# Reading an antibody interface with a hydrogenase chaperone

The target is a HypC/HybG/HupF family hydrogenase formation chaperone from Spartinivicinus. The site combines strands and loops, including a stretch near its N-terminus.

Target sequence: MCLGIPAKIIAITDLANSLALAETAGVQRQVSVAMLTLKGKTIESLVGEWVLLHVGFAMALINQEEADRALDLLAQMDPDSQ

Starting antibody Fv: VH: QVQLVQSGAEVKKPGSSVKVSCKASGGTLSTSFVSWVRQAPGQGLEWMGWILPILDTANYAQKFQGRVIITADESSNTAYMELNSLKSEDTAVYYCAKEVPIPEDPFGEPYGPPLGIWGQGTMVTVSS VL: DIVLTQTPLSLPVSLGDQASISCRSSQSLDNELELENFHWYLQKPGQSPKLLIYKVSERYSGVPDRFSGSGSGTDFTLKISRVEAEDLGVYFCSQLSLLPLLTFGAGTKLELK

This is the structural model for those sequences.
């Protein structure tokens, strides 16, 4: 099942602390990309990419198809029992 | 309700290694951060590292980098912590702990790993 | 690394007293992600730690309303309005850095006078 929230990296907001602005379904929030840079990604290369967020941390890069599937699964789960 | 059950107490000699298991029941570990935290006798809590099992992604406290290996086996719903090159100061109770969700945004995304579910602890004694 | 300094290390009380426990961070916790990851735990003798307060001020399930948390920046406080016997034990603050690295304060032992 879906691990976390897909988000698109819009901008790098704090280079020294590896913080980025990410967007999910029109909602923007600050997230950490430190784990991706530890894996050797350049921080600048992340702008425009989709990531999978867990607890405010980007855990993995995902492609558009993966992001679309994750968003669709979240929309199916979003409504409570009514 | 998720429960975490750890392997039994161990007595080890200096220079050896220990591997502690943490098995979950009543829920999956795969999609949650699982932390390992130790407590020496009479001392405070010391975070060792965590793993997100589904991504096989672990992160370690600097103090333990190079000595600790945290892994998980999704098929057995079990996390493991291996500590190598044991010293007497590694004598402690070792806990596994799982985050619980605390949704705060429109999508219910959990923020932060409040360690809401803890194993019973595993006493590891390192003595000559 | 961020260091959390708890004061006092030991807090002797009588039942019914108000208690206040301080946790000071070596770096200011200004980011929303950092504040959302500041928690308090209680460990009773012979037990595993238990989550008490999450996100600085939110009581976890089953925690009585005599517990309250507050703070910002470098200074965080846990208060107990009327100490009961079940409240005795060691209290730990915790934070998650942006790296991320989790750390705990050294603990404050709440004990009878």
């Amino acid at each position: 099942m879906c691990l976390g929230i897909p988000a698109k990296i819009i901008a790098i907001t704090d280079l020294a602390n590896s913080l980025a602005l990410a967007e999910t379904a029109g909602v923007q929030r600050q997230v950490s990309v430190a784990m991706l840079t530890l894996k050797g990604k350049t921080i600048e290369s992340l702008v425009g990419e989709w990531v999978l967020l867990h607890v405010g941390f980007a855990m993995a890069l995902i492609n558009q198809e993966e992001a679309d599937r994750a968003l669709d699964l979240l929309a199916q789960m979003d409504p409570d029992s009514q | 309700q998720v429960q975490l059950v750890q392997s039994g107490a161990e007595v080890k000699k200096p220079g050896s290694s220990v591997k502690v298991s943490c098995k979950a029941s009543g829920g999956t570990l795969s999609t949650s951060f699982v932390s390992w935290v130790r407590q020496a006798p009479g001392q405070g809590l010391e975070w060792m590292g965590w793993i997100l099992p589904i991504l096989d992604t672990a992160n370690y406290a600097q103090k333990f980098q190079g000595r600790v290996i945290i892994t998980a086996d999704e098929s057995s719903n079990t996390a493991y912590m291996e500590l190598n090159s044991l010293k007497s100061e590694d004598t402690a109770v070792y806990y596994c702990a799982k985050e619980v969700p605390i949704p705060e945004d429109p999508f219910g995304e959990p923020y932060g790993p409040p360690l809401g579910i803890w194993g019973q602890g595993t006493m590891v004694t390192v003595s000559s | 690394d961020i260091v959390l300094t708890q004061t006092p290390l030991s807090l002797p009380v009588s039942l019914g007293d108000q208690a206040s426990i301080s946790c000071r961070s070596s770096q200011s916790l200004d980011n929303e992600l950092e504040l959302e990851n500041f928690h308090w735990y209680l460990q009773k003798p012979g037990q595993s730690p238990k989550l008490l307060i999450y996100k600085v001020s939110e009581r976890y399930s089953g925690v009585p309303d005599r517990f309250s948390g507050s703070g910002s920046g470098t200074d965080f406080t846990l208060k107990i309005s009327r100490v009961e016997a079940e409240d005795l034990g060691v209290y730990f603050c915790s934070q998650l850095s942006l790296l991320p690295l989790l750390t705990f304060g050294a603990g404050t032992k709440l004990e009878l006078k």

On the target, the site includes Cys2 to Gly4, Asn17, Leu19, Arg29 to Ser32, Ala34, Met35, His54 to Phe57, and Met59. Numbering runs sequentially along each chain, and antibody residues carry the label heavy-chain or light-chain.

All structures and binding effects here are computed, not observed. Each candidate is compared with the parent, the best design so far.

## Light-chain L33I+P100E

Q: Light-chain Leu33 rests on target Gly56 and Phe57, and light-chain Pro100 on target Met35 and Phe57. Is predicted binding preserved, improved or reduced following L33I+P100E?

A: Reduced, and the parent stays. No reliable pose emerges. A charged glutamate may suit the greasy methionine and phenylalanine poorly, but either change could be responsible.

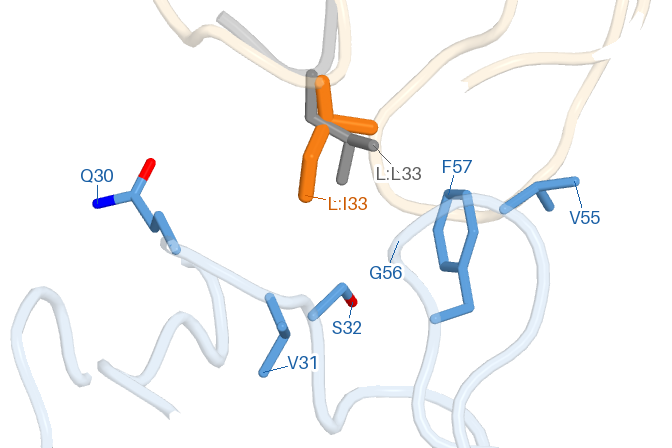
Light-chain L33I near target Val31, Gly56 and Phe57, with the old side chain gray, the new one orange and target residues blue. Throughout, dashed lines are the polar contacts of just the one model drawn; the discussion ignores those that don't recur across predictions.

## Light-chain L33I+L99M

Q: Light-chain Leu33 lies against target Gly56 and Phe57, while light-chain Leu99 grazes target Ala34 and Leu38. Is modelled binding worse or better with L33I+L99M?

A: Neither; it is about unchanged, so the parent stays. Light-chain Ile33 packs on target Val31 instead, and light-chain Met99 brushes target Ala34. One hydrophobic contact may substitute for another, which makes P100E the stronger suspect in the previous candidate.

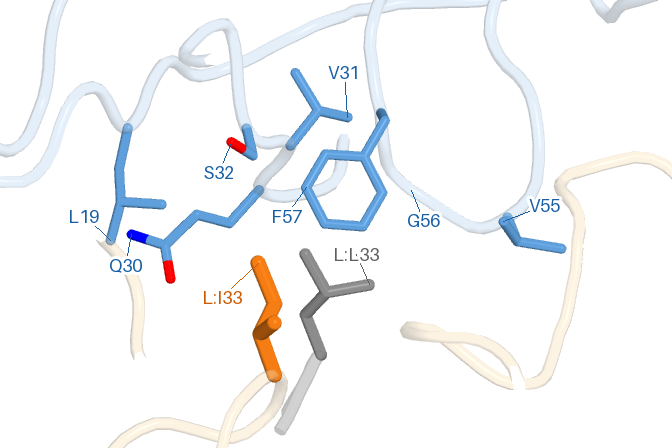
Light-chain L33I among target Val31, Ser32, Gly56 and Phe57.

## Light-chain L98I+P100L

Q: Light-chain Leu98 packs on target Asn17 and Leu19, with a backbone hydrogen bond to Ser32. Light-chain Pro100 meets target Met35 and Phe57. Is predicted complex formation favoured or disfavoured by L98I+P100L?

A: Neither, and the parent stays. Light-chain Leu100 additionally reaches target Met59, as does heavy-chain Trp50. Light-chain Ile98 keeps the backbone bond but loses target Leu19, and light-chain Asn31 loses its hydrogen bond to target Gln30. Gains and losses may cancel.

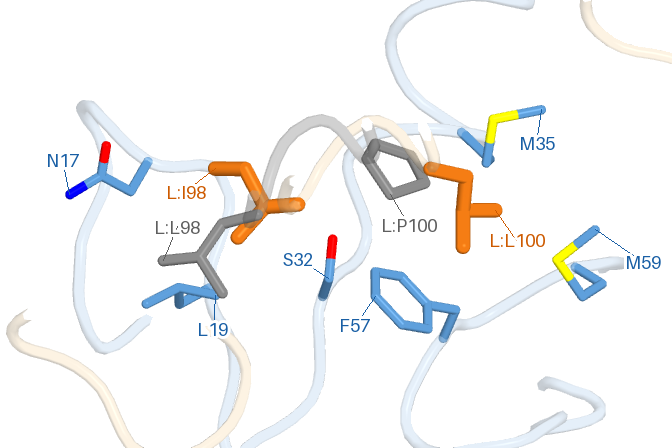
Light-chain L98I+P100L with target Asn17, Leu19, Ser32, Met35, Phe57 and Met59.

## Heavy-chain F33H + light-chain L98Y

Q: Heavy-chain Phe33 covers target His54, Val55 and Met59, and light-chain Leu98 meets target Asn17, Leu19 and Ser32. Is computed binding preserved, improved or reduced following F33H+L98Y?

A: Reduced, so the parent stays. The model finds no convincing pose. Histidine is more polar than phenylalanine and tyrosine bulkier than leucine, so either could disturb the packing.

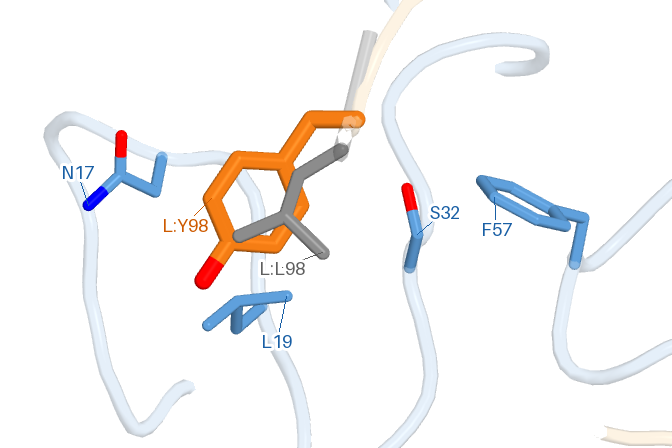
Light-chain L98Y, laid onto the parent's pose, beside target Asn17, Leu19, Ser32 and Phe57.

## Heavy-chain F33L + light-chain P100M

Q: Heavy-chain Phe33 touches target His54, Val55 and Met59, and light-chain Pro100 touches target Met35 and Phe57. Is predicted binding worse or better with F33L+P100M?

A: Far better, and this becomes the parent. Heavy-chain Leu33 keeps only target His54. Light-chain Met100 spans target Met35, Phe57 and Met59, and heavy-chain Trp50 joins it on both methionines. A flexible nonpolar side chain plausibly helps fill this patch. However, leucine reached the same residues without an overall gain, and neither change is tested alone.

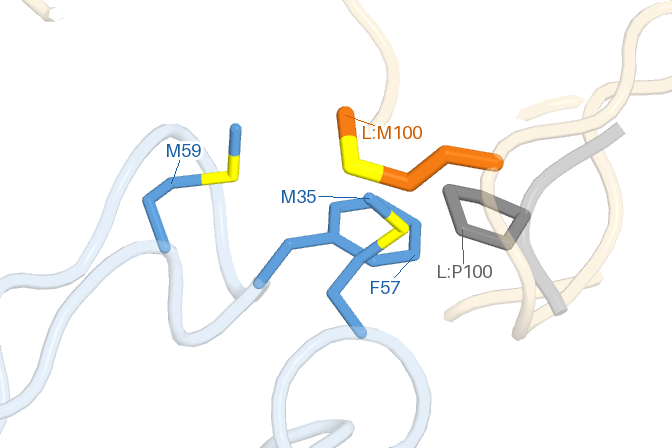
Light-chain P100M with target Met35, Phe57 and Met59.

## Heavy-chain T28S + light-chain L99N

Q: Heavy-chain Thr28 has no lasting target contact, while light-chain Leu99 now packs on target Ala34 and Leu38. Is modelled complex formation favoured or disfavoured by T28S+L99N?

A: Favoured, and both changes carry forward. Heavy-chain Ser28 stays clear of the target, and light-chain Asn99 only skims target Ala34 and Met35. Heavy-chain Thr31 regains a contact with target Leu3. The contacts do not clearly explain the gain.

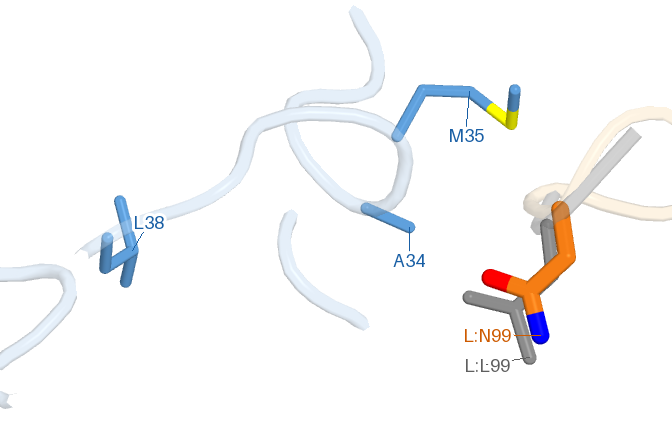
Light-chain L99N near target Ala34, Met35 and Leu38.

## Heavy-chain G112L + light-chain L33Y+N99H

Q: Heavy-chain Gly112 grazes target Val55. Light-chain Leu33 packs on target Ser32, Gly56 and Phe57, and light-chain Asn99 skims target Ala34 and Met35. Is predicted binding preserved, improved or reduced following G112L+L33Y+N99H?

A: Greatly reduced, so the parent stays. The pose shifts. Heavy-chain Leu112 meets target Phe57 and light-chain His99 meets target Ala34, but light-chain Tyr33 only brushes target Gln30. Light-chain Asn31 and Leu98 both lose target Leu19. Together, the larger side chains probably crowd the interface.

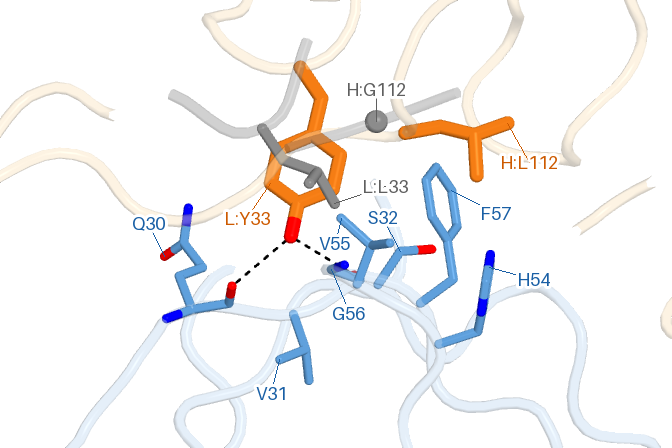
Light-chain L33Y and heavy-chain G112L with target Gln30, Ser32, Val55, Gly56 and Phe57.

## Heavy-chain T31N+P101F+P113S

Q: Heavy-chain Thr31 rests on target Leu3, while heavy-chain Pro101 and Pro113 make no stable contact. Is computed binding worse or better with T31N+P101F+P113S?

A: Better, and all three changes enter the parent. Heavy-chain Asn31 hydrogen-bonds to the backbone of target Cys2. Heavy-chain Phe101 packs on target Cys2, His54 and Val55, and heavy-chain Ser113 grazes Val55. The ring appears to cover available surface while the amide finds a polar partner, though their shares cannot be separated.

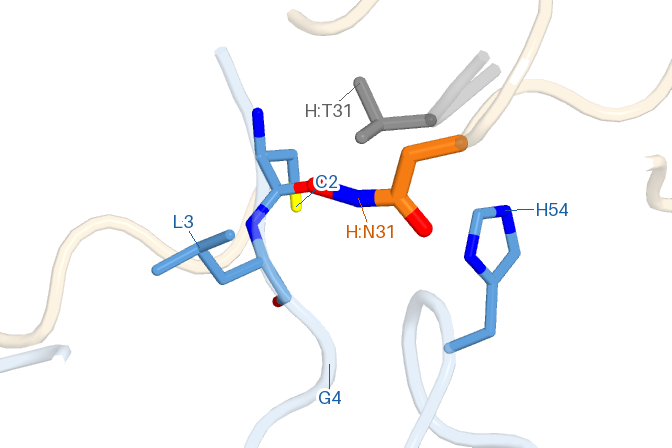
Heavy-chain T31N beside target Cys2, Leu3, Gly4 and His54.

## Heavy-chain V100I+F107L

Q: Neither heavy-chain Val100 nor Phe107 steadily touches the target in this parent. Is predicted complex formation favoured or disfavoured by V100I+F107L?

A: Neither, and the parent stays. Heavy-chain Ile100 makes no lasting contact, and heavy-chain Leu107 just reaches target Val27. Both seem peripheral. The bond from heavy-chain Asn31 to target Cys2 disappears at no evident cost.

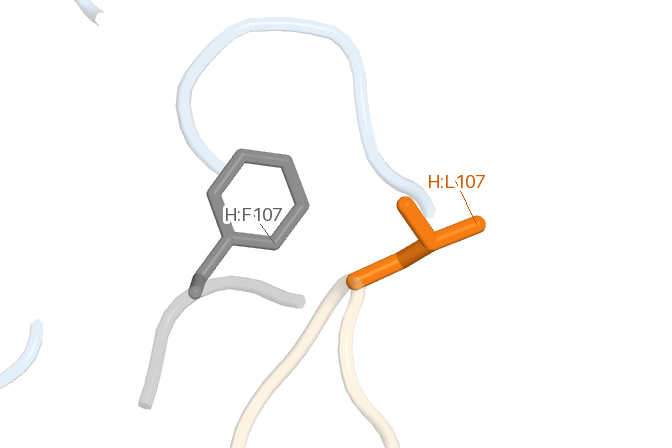
Heavy-chain F107L, with the parent laid onto the new pose and no target residue close enough to draw.

## Light-chain L33I+L98Y

Q: Light-chain Leu33 sits on target Ser32, Gly56 and Phe57. Light-chain Leu98 packs on target Asn17 and Leu19 and bonds through the backbone to Ser32. Is modelled binding preserved, improved or reduced following L33I+L98Y?

A: Reduced, so the parent stays. Light-chain Ile33 keeps target Phe57 but trades Ser32 and Gly56 for Val31. Light-chain Tyr98 retains all the leucine's partners, so its contacts reveal no cause. Both candidates containing L98Y fare worse, hinting at a poor fit for the ring, but neither isolates it.

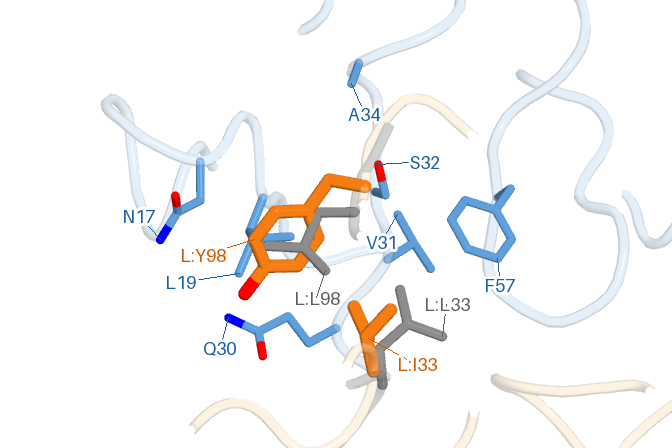
Light-chain L33I+L98Y with target Asn17, Leu19, Val31, Ser32 and Phe57.

## Heavy-chain E104R+F107L + light-chain E58D

Q: Heavy-chain Glu104 and Phe107 and light-chain Glu58 all lack steady target contacts. Is predicted binding worse or better with E104R+F107L+E58D?

A: Neither; it is about unchanged, and the parent stays. Heavy-chain Leu107 packs on target Thr24 and Val27, while heavy-chain Arg104 and light-chain Asp58 find no partner. Even a charge reversal seems to matter little outside the interface.

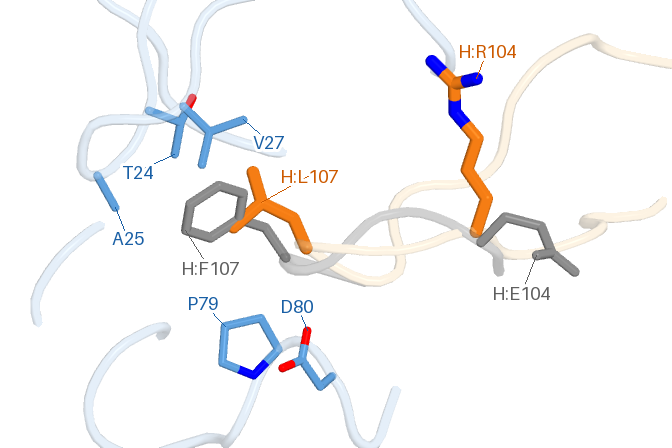
Heavy-chain E104R+F107L with target Thr24, Ala25, Val27, Pro79 and Asp80.

## Heavy-chain Y111E + light-chain N99G

Q: Heavy-chain Tyr111 has no consistent contact in this parent, and light-chain Asn99 skims target Ala34 and Met35. Is computed complex formation favoured or disfavoured by Y111E+N99G?

A: Neither, so the parent stays. Heavy-chain Glu111 remains unengaged, and heavy-chain Asn31 again loses target Cys2. Light-chain Gly99 brushes the same residues as asparagine, suggesting that this position needs no side chain.

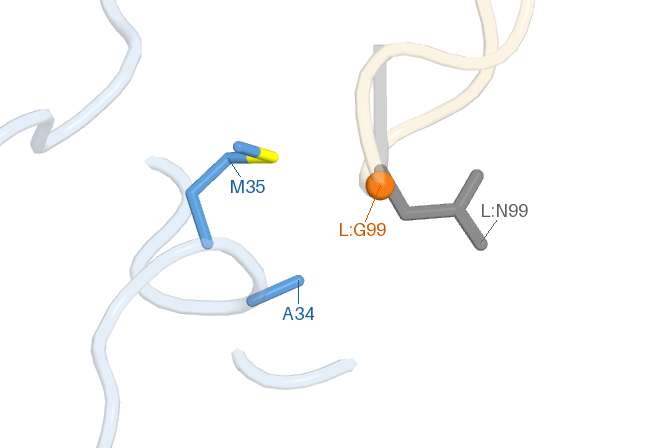
Light-chain N99G near target Ala34 and Met35.

## Heavy-chain W50E+L52E

Q: Heavy-chain Trp50 packs on target Met35 and Met59, and heavy-chain Leu52 on target His54 and Met59. Is predicted binding preserved, improved or reduced following W50E+L52E?

A: Greatly reduced, and the parent stays. Neither glutamate holds a target contact. Heavy-chain Leu55 also loses target Met59, and heavy-chain Asn31 loses target Cys2. Carboxylates are costly to strip of water, and the methionines offer no compensating charge, which probably explains the lost packing.

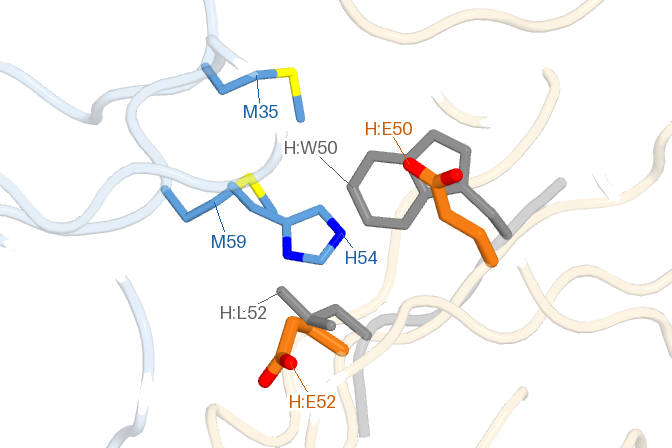
Heavy-chain W50E+L52E with target Met35, His54 and Met59.

## Heavy-chain N31L+F101Y

Q: Heavy-chain Asn31 bonds to the backbone of target Cys2, and heavy-chain Phe101 covers target Cys2, His54 and Val55. Is modelled binding worse or better with N31L+F101Y?

A: Worse, so the parent stays. Heavy-chain Leu31 packs on target Leu3 in place of the hydrogen bond, and heavy-chain Tyr101 keeps the ring's contacts. Other candidates lose that bond without penalty, so the added hydroxyl or the leucine's fit may be responsible.

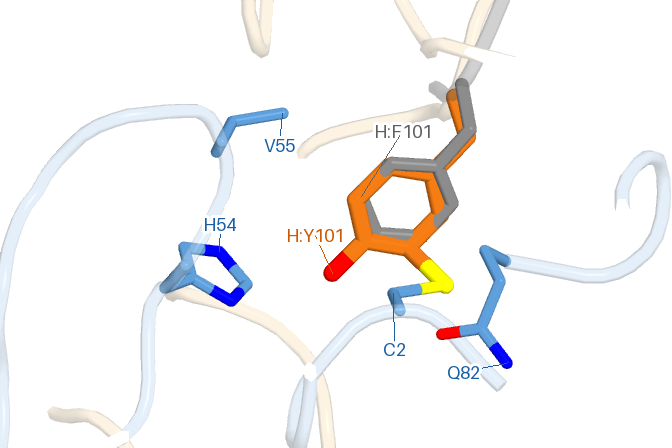
Heavy-chain F101Y with target Cys2, His54, Val55 and Gln82.

## Heavy-chain E109L + light-chain L33D+N37Y

Q: Heavy-chain Glu109 forms a salt bridge with target Arg29. Light-chain Leu33 packs on target Ser32, Gly56 and Phe57, and light-chain Asn37 grazes Phe57. Is predicted complex formation favoured or disfavoured by E109L+L33D+N37Y?

A: Disfavoured, and the parent stays. Heavy-chain Leu109 only brushes target Ile5 and Arg29. Light-chain Asp33 moves to target Leu19 and Gln30, hydrogen-bonding to the latter. Light-chain Tyr37 packs on target Val55 and Phe57 and bonds to the Gly56 backbone. These gains apparently cannot offset the lost salt bridge and leucine packing.

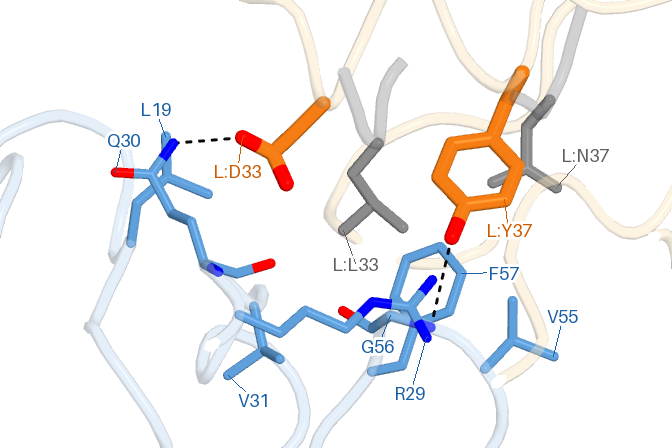
Light-chain L33D+N37Y with target Leu19, Gln30, Val55, Gly56 and Phe57.

## What this target wants

The best design carries heavy-chain T28S+T31N+F33L+P101F+P113S and light-chain L99N+P100M. It is predicted to bind far better than the start, with a confidently modelled interface.

Final sequence: VH: QVQLVQSGAEVKKPGSSVKVSCKASGGSLSNSLVSWVRQAPGQGLEWMGWILPILDTANYAQKFQGRVIITADESSNTAYMELNSLKSEDTAVYYCAKEVFIPEDPFGEPYGSPLGIWGQGTMVTVSS VL: DIVLTQTPLSLPVSLGDQASISCRSSQSLDNELELENFHWYLQKPGQSPKLLIYKVSERYSGVPDRFSGSGSGTDFTLKISRVEAEDLGVYFCSQLSLNMLLTFGAGTKLELK

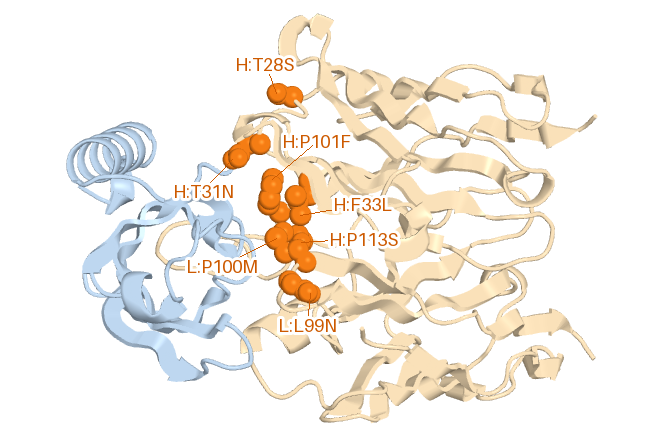
The whole final complex, with the target pale blue, the binder pale orange and side chains that differ from the start as orange spheres.

The predictions favour nonpolar cover over target Met35, Phe57 and Met59, supplied by heavy-chain Trp50, Leu52 and Leu55 and light-chain Leu96 and Met100. Around target His54, they favour heavy-chain Leu33 and the plain aromatic ring of Phe101, alongside a hydrogen bond from heavy-chain Glu99. Leucine-sized side chains appear to suit light-chain positions 33 and 98, facing target Phe57 and Leu19 respectively.

In the model, heavy-chain Glu109 and light-chain Glu36 pair with target Arg29, and heavy-chain Asn31 offers a seemingly dispensable bond to target Cys2. Heavy-chain positions 100, 104, 107 and 111 look tolerant, and light-chain position 99 can be small.

The predictions argue against acidic residues facing the methionine patch, tyrosine at light-chain position 33 or 98, and giving up the heavy-chain Glu109 salt bridge. Each of these lessons is inferred from changes made in combination.